The target was G5P, a DNA-binding protein from Pseudomonas phage Pf3. The site lay mostly on its strands, which offered aromatic and aliphatic side chains and exposed backbone, and it extended into adjoining loops.

Target sequence: MNIQITFTDSVRQGTSAKGNPYTFQEGFLHLEDKPFPLQCQFFVESVIPAGSYQVPYRINVNNGRPELAFDFKAMKRA

The binder was an antibody Fv, which began as: VH: QVQLVQSGAEVKKPGSSVKVSCKASGGTFSNSAISWVRQAPGQGLEWMGRIFVIPDAANYAQKFQGRVTITADKSTSTAYMELSSLRSEDTAVYYCARNPSLGVVFLDYFGYWGQGTLVTVSS VL: DIQMTQSPSSVSASVGDRVTITCRASQGIKYARAWYQQTPGKAPKLLIYAAASRASGVPSRFSGSGSGTDFTLTISSLQPEDFATYYCQQSDMDPTTFGPGTKVDIK

In silico complex, binder last:
């Protein structure tokens, strides 16, 4: 399954208390049933160039709760 | 259903510290972003900072940098806000608020709020 | 920091009236627009997110609109439970900031 995400240049990076690097990047999640995209912070491995992408995803279930898992390495420009 | 329950009201002297707790139930705590927002009497809302529980990363508004510490304890599903060097103008109701999340995606609005904790700083 | 203003600061209105609250940002806001309702003694409640999407359980009389630096909350037919203070929010930039509030009182 693919979903459209538009990433911006707004990025937060740092090191967690346990010494692990992290990257949060602003993006907009486009849903077919919504007139406007949802502004989100995405936990990503590395900064994504700003722009719109078709991003493969799957729904994982953790402790009975659905979560989105994105494959940013397989995404394509939209 | 997500619920956020905060610790009780506190009265503090100037120069001291306060630590407010926010216990979450419902939802997945590990994939949470918890913000702290305060409201002085008769005033508007002021964002203080946020923690992403994973990767245990906190960000603070510049106004509070150096005085505020936001932490989370996954084993108890509880976030904490500690504000040091208290002044009379820190008298406010302190709210915790949760951004909805779907795994590694955090929405940029506050869908769930705690009941608020009144902190009174008086000499 | 993005500064937010709201207009009016207060309004006296009757049940059934249409009420419009305007929020202005110091610089342009793409989509990160939310509106909150707060009754005395209670926490804020999300009404509108993503500029025009109603939160779950929010009646259809509440609507959001706008673009650029200006956006509005409209209550099409004011009900007794709508007497509260309303806050706009931007999340385009940290720190996220709120408007100063608009108090809606019964006439």
């Amino acid at each position: 399954m693919n979903i459209q995400i538009t990433f911006t240049d707004s990025v937060r990076q740092g090191t967690s208390a346990k010494g692990n690097p992290y990257t949060f990047q602003e993006g907009f999640l486009h849903l077919e049933d919504k007139p406007f995209p949802l502004q989100c912070q995405f936990f990503v491995e590395s900064v994504i160039p700003a722009g719109s992408y078709q991003v493969p995803y799957r729904i994982n279930v953790n402790n009975g709760r659905p979560e989105l898992a994105f494959d940013f390495k397989a995404m394509k420009r939209a | 259903q997500v619920q956020l329950v905060q610790s009780g009201a506190e009265v503090k002297k100037p120069g001291s510290s306060v630590k407010v707790s926010c216990k979450a139930s419902g939802g997945t705590f590990s994939n949470s972003a918890i913000s702290w927002v305060r409201q002085a009497p008769g005033q508007g809302l002021e964002w203080m900072g946020r923690i992403f529980v994973i990767p245990d990363a906190a960000n603070y508004a510049q106004k509070f940098q150096g005085r505020v510490t936001i932490t989370a304890d996954k084993s108890t599903s509880t976030a904490y806000m500690e504000l040091s060097s208290l002044r009379s103008e820190d008298t406010a109701v302190y709210y915790c608020a949760r951004n909805p999340s779907l795994g590694v995606v955090f929405l940029d609005y506050f869908g769930y709020w705690g009941q608020g904790t009144l902190v009174t700083v008086s000499s | 920091d993005i500064q937010m203003t709201q207009s009016p600061s207060s309004v006296s209105a009757s049940v059934g009236d249409r009420v419009t609250i305007t929020c202005r940002a110091s610089q342009g806001i793409k989509y990160a627009r939310a509106w909150y309702q707060q009754t005395p003694g209670k926490a804020p409640k999300l009404l509108i997110y993503a500029a025009a999407s109603r939160a779950s359980g929010v009646p259809s009389r509440f609507s959001g609109s706008g673009s650029g630096t200006d956006f509005t909350l409209t209550i099409s037919s004011l009900q007794p439970e709508d007497f509260a203070t309303y806050y706009c929010q931007q999340s385009d930039m940290d720190p996220t900031t709120f408007g100063p509030g608009t108090k809606v009182d019964i006439k």

Binder residues are marked HC (heavy chain) or LC (light chain) and numbered sequentially along each chain. All structures and binding effects were predicted by computation, and none was measured.

The first mutant was HC F52→K / LC A32→G / LC Y49→W. HC F52 had rested on target F24 and LC A32 on target Q39, while LC Y49 touched target L38 and hydrogen-bonded to K34. The set was predicted to destabilize the complex. No reliable pose emerged, and the loss could not be assigned to any one mutation.

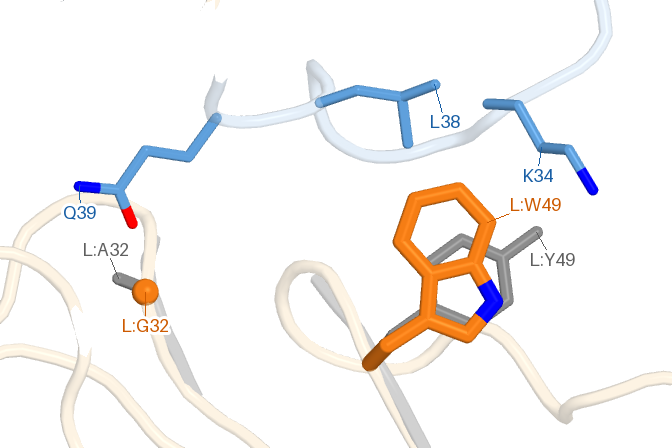
LC Y49→W / LC A32→G overlaid on the earlier pose near target K34, L38 and Q39, with old side chains gray, new ones orange and target residues blue. Throughout, dashed lines are the polar contacts of just the one model drawn; the description keeps to bonds found in a majority of the models.

LC D94→T replaced an aspartate that formed a salt bridge with target R12. By the model, this mutant was less likely to bind. Its placement was uncertain, but the lost negative charge may have mattered, since HC R50 also lay near that target arginine.

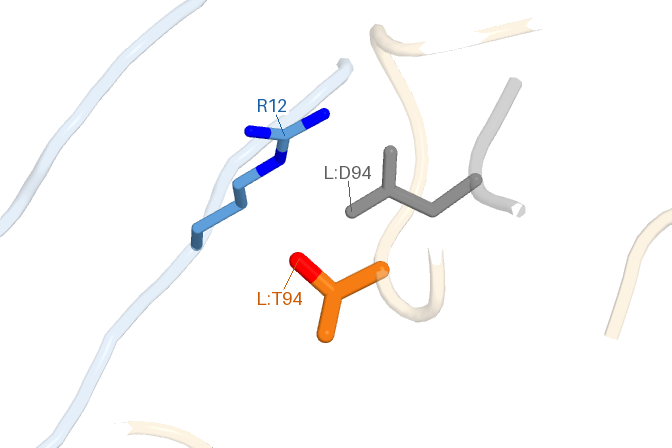
LC D94→T beside target R12.

HC D108→A shortened a residue that held target Q39 through packing and through both side-chain and backbone hydrogen bonds. Predicted stability was about the same, so the starting design remained the running best. Alanine kept the backbone bond, suggesting that the carboxylate was dispensable.

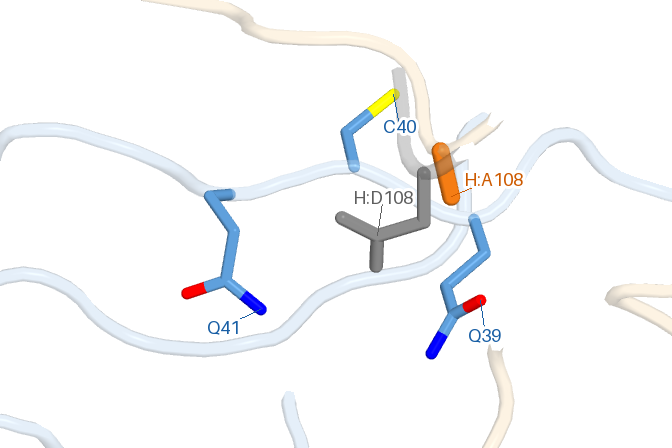
HC D108→A with target Q39, C40 and Q41.

HC P55→T altered a proline nestled against target Y22, F24 and F43. The mutation was predicted to destabilize the complex. The model settled on no clear pose; polar threonine may have suited this aromatic patch less well than proline's ring.

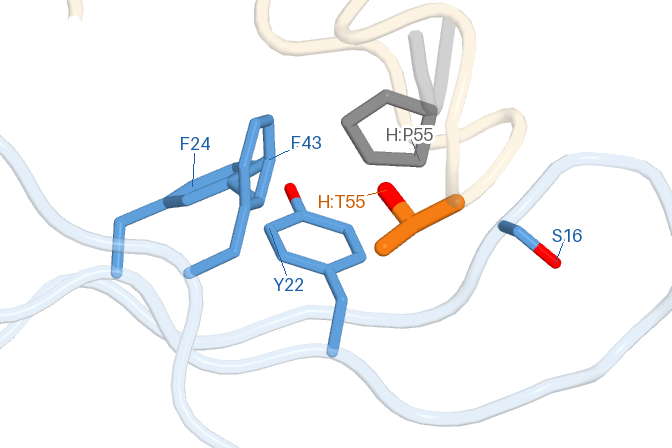
HC P55→T among target S16, Y22, F24 and F43.

Next came HC N31→R / HC V104→F / HC F106→Y. HC N31 had hydrogen-bonded to target E67. HC V104 and F106 had lain against target F43 and F24, respectively, while pairing with the backbone of target F43 and Q41. This mutant was far more likely to bind, by the model, and became the running best. The arginine formed a salt bridge with target E67, both aromatics preserved the earlier contacts, and LC K30 gained contact with target F28. Charge pairing and a larger nonpolar surface probably helped, though no mutation was tested alone.

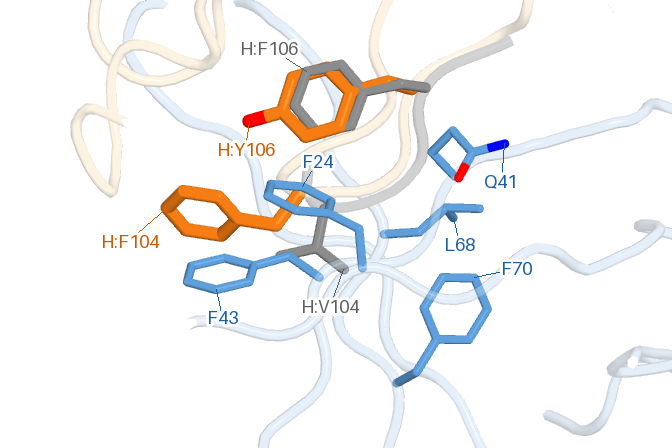
HC V104→F / HC F106→Y with target F24, Q41, F43, L68 and F70.

HC I54→F enlarged a side chain that only grazed target F24 and F43. The computed likelihood of binding hardly moved, and the mutation was dropped. The ring met target F43 and HC D56 gained a backbone bond to target A17, without evident benefit.

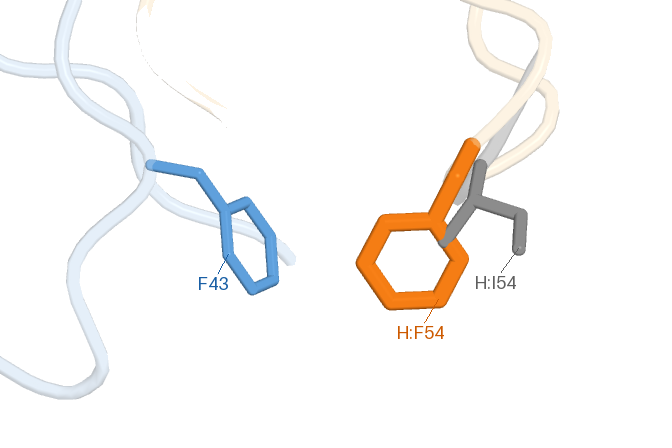
HC I54→F beside target F43.

LC A51→I changed an alanine lying against target F36. It was predicted to stabilize the complex and joined the running best. Isoleucine touched the same ring, plausibly covering more of it than a methyl group could, and HC I54 now settled against target F43.

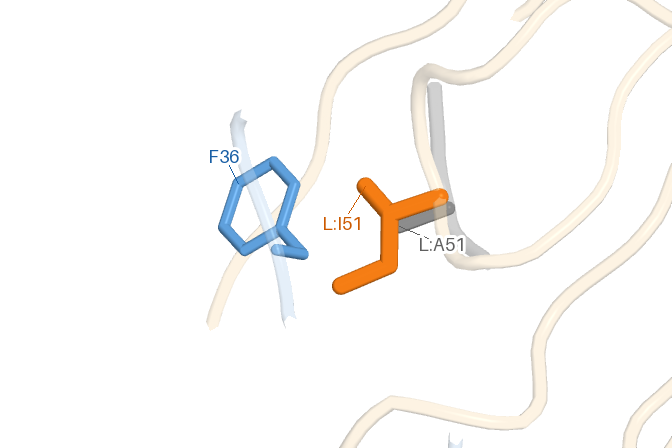
LC A51→I beside target F36.

HC P55→S put a small polar residue where proline met target Y22, F24 and F43. The model made binding far less likely and gave no dependable pose. As with threonine, the cause may have been lost nonpolar contact or a loop freed from proline's restraint.

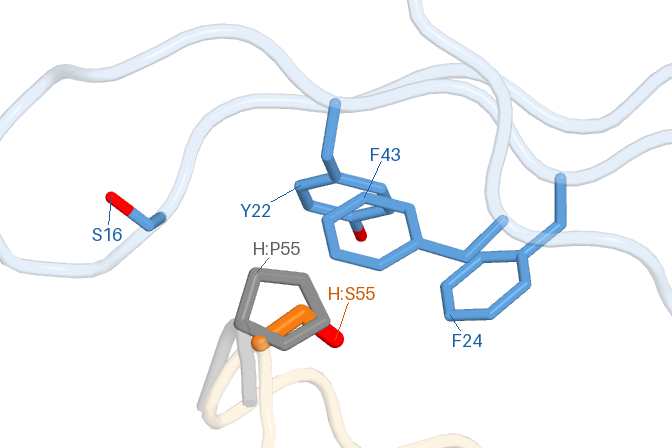
HC P55→S overlaid on the earlier pose near target S16, Y22, F24 and F43.

HC D108→N neutralized an aspartate that by now only brushed target Q39. Stabilization of the complex was predicted, and the mutation was carried forward. Asparagine restored the packing and backbone hydrogen bond with target Q39. Since alanine had brought no gain in the starting design, the amide's fit probably mattered beyond the removal of charge.

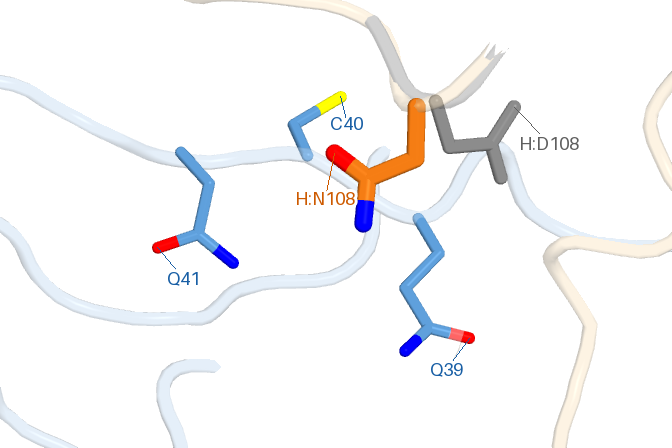
HC D108→N with target Q39, C40 and Q41.

HC V105→K replaced a valine seated against target C40, F42 and F70. This was predicted to destabilize the complex severely. No trustworthy pose was found, but burying a charge among nonpolar side chains is usually costly and was the likely cause.

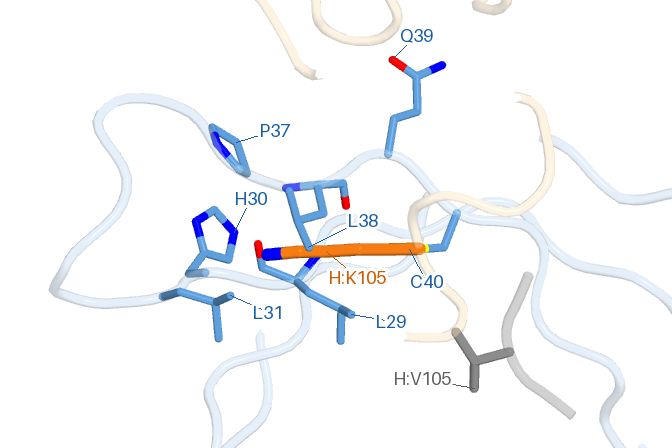
HC V105→K overlaid on the earlier pose near target L29, L31, L38 and C40.

In HC Y106→R / LC A32→P / LC S91→R, the tyrosine had touched target F24 and paired with the backbone of Q41. LC A32 had packed against target Q39 and bonded to it through its own backbone, while LC S91 scarcely reached it. The mutant was much less likely to bind, by the model, and could not be placed reliably. Losing the aromatic ring or imposing proline on a hydrogen-bonding backbone could each have contributed.

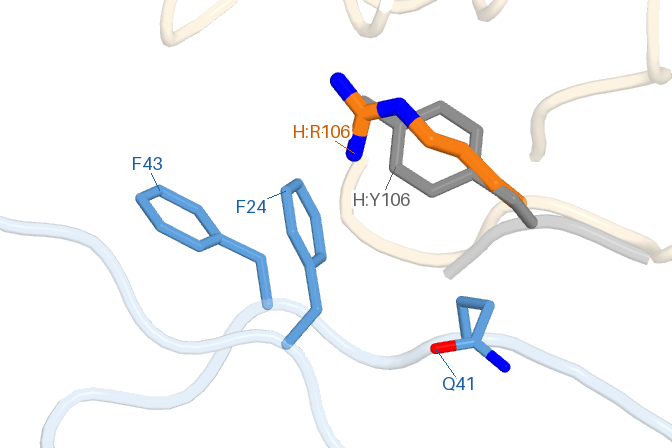
HC Y106→R with target F24, Q41 and F43.

HC G26→E / HC P55→I / LC A52→V changed a glycine at the fringe of target R65, the proline on target Y22, F24 and F43, and an alanine on target F36. Strong destabilization was predicted. The glutamate formed a salt bridge with target R65, isoleucine kept proline's partners, and valine added target P35. However, HC N108 lost its hold on target Q39, and LC Y49 its bond to target K34. These losses elsewhere may have outweighed the local gains.

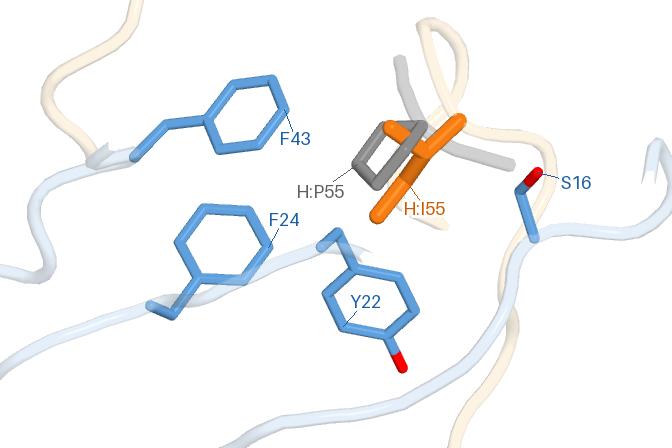
HC P55→I among target S16, Y22, F24 and F43.

LC K30→H exchanged a lysine that formed a salt bridge with target E26 and leaned on F28 and Q39. Modelled stability was essentially unchanged, and lysine stayed. Histidine retained only the contact with target F28, so the contacts did not explain the tolerance.

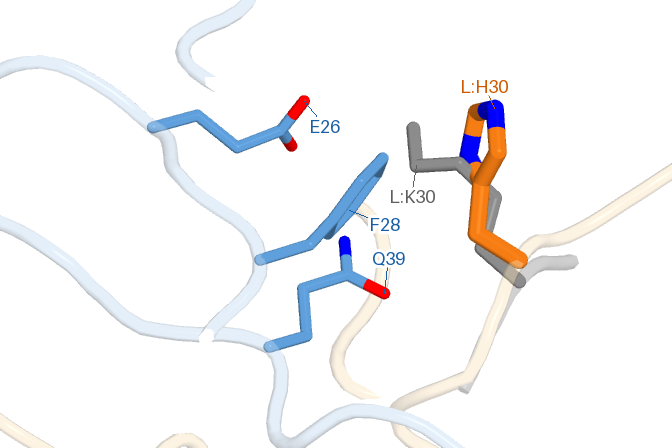
LC K30→H with target E26, F28 and Q39.

HC R31→K / HC L102→F / HC G103→Y altered the arginine paired with target E67, a leucine resting on target L68, and a glycine just reaching that same residue. By the model, binding became far less likely. The pose was unresolved; adjacent new rings may have crowded the loop, though their effect was not separated from the lysine's.

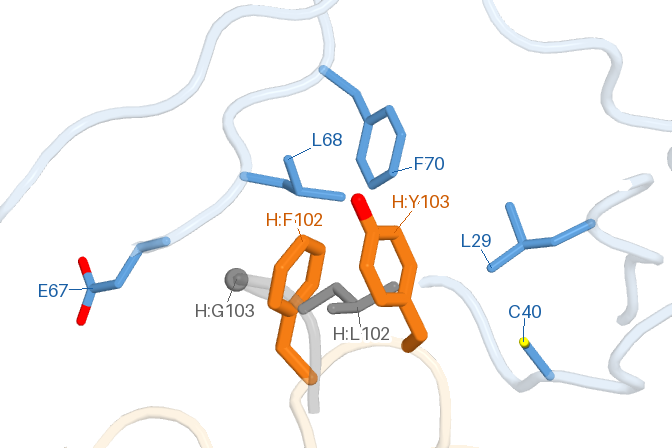
HC L102→F / HC G103→Y overlaid on the earlier pose near target L29, C40, E67, L68 and F70.

LC D92→T removed an aspartate that hydrogen-bonded to target Q39 but sat near the like charge of target E26. The mutant was about as likely to bind, by the model, and was not kept. Threonine bonded to target Q39 through its backbone, while LC K30 lost contact with that glutamine, perhaps offsetting any relief from repulsion.

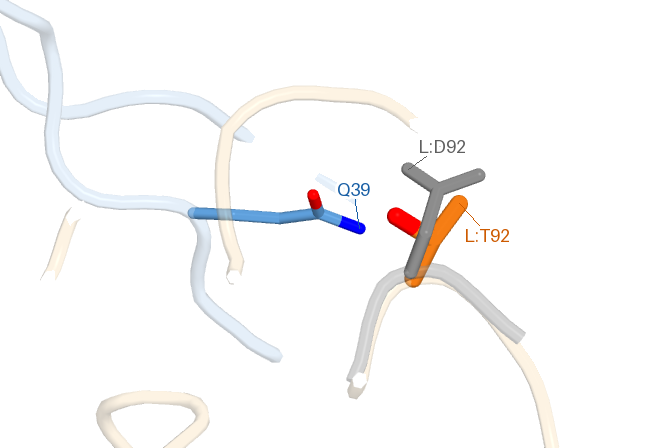
LC D92→T beside target Q39.

HC N108→W placed a large ring where asparagine packed and paired backbones with target Q39. The complex was predicted to be greatly destabilized. Tryptophan lay against target Q41 instead and lacked the backbone bond, suggesting that it was too bulky for a position that had accepted smaller residues.

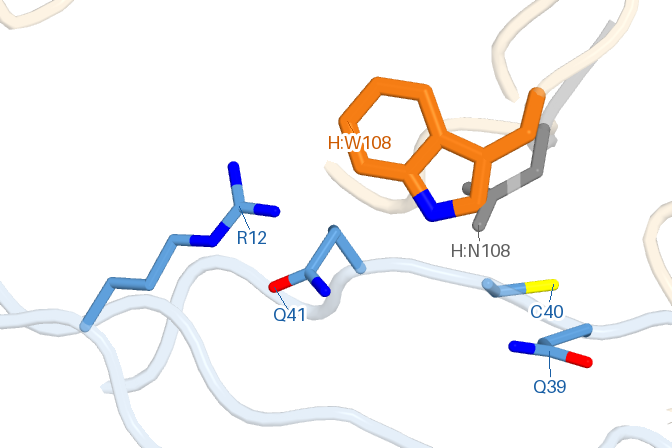
HC N108→W with target R12, Q39, C40 and Q41.

LC D92→Y again replaced the aspartate bonded to target Q39 and close to E26. The model rated this mutant less likely to bind. Tyrosine made a backbone bond to target Q39, but HC N108 lost its own, and LC K30 parted from target E26 and F28. Because threonine had been tolerated, bulk was a likelier cause than lost charge.

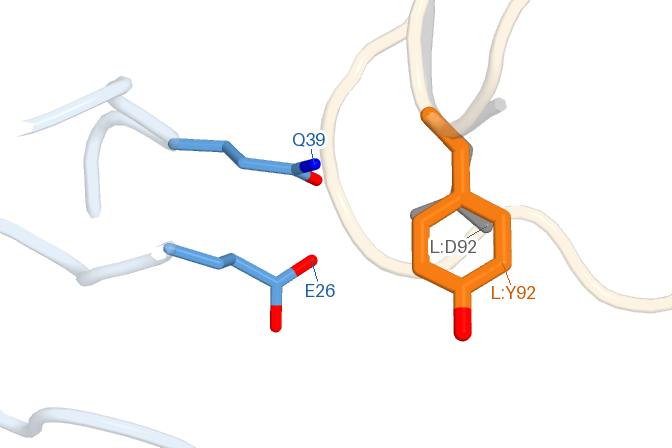
LC D92→Y with target E26 and Q39.

The overall best design carried HC N31→R / HC V104→F / HC F106→Y / HC D108→N / LC A51→I. By the model, it was far more likely to bind than the starting design, and its interface was predicted with confidence.

Final sequence: VH: QVQLVQSGAEVKKPGSSVKVSCKASGGTFSRSAISWVRQAPGQGLEWMGRIFVIPDAANYAQKFQGRVTITADKSTSTAYMELSSLRSEDTAVYYCARNPSLGFVYLNYFGYWGQGTLVTVSS VL: DIQMTQSPSSVSASVGDRVTITCRASQGIKYARAWYQQTPGKAPKLLIYAIASRASGVPSRFSGSGSGTDFTLTISSLQPEDFATYYCQQSDMDPTTFGPGTKVDIK

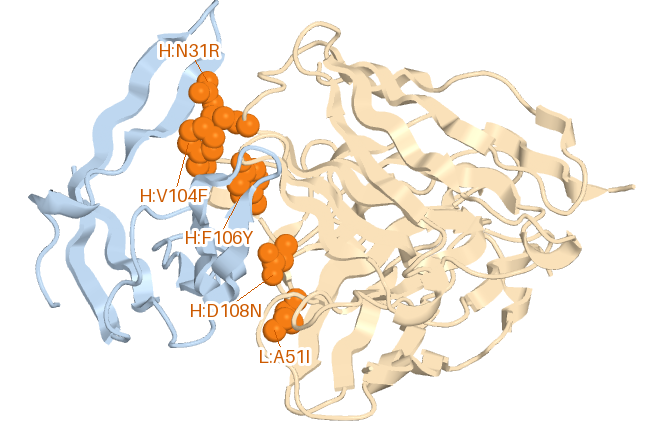
The whole final complex, with the target pale blue, the binder pale orange and side chains that differ from the start as orange spheres.

Overall, the predictions favored a binder whose third HC loop paired with the target's backbone, joining HC F104, Y106 and N108 to target F43, Q41 and Q39. That loop did best with aromatics at HC 104 and 106, nonpolar valine at HC 105 and a compact, neutral amide at HC 108. Around it, the predictions favored proline at HC 55 against target Y22, F24 and F43, and a larger aliphatic side chain at LC 51 against target F36. They also supported complementary charges, with LC D94 near target R12 in the starting pose and HC R31 near target E67, although that arginine and the new aromatics were only introduced together. They argued against polar replacements for HC P55, a charge at HC 105, bulky rings at HC 108 or LC 92, and new contacts gained at the expense of backbone pairing with target Q39.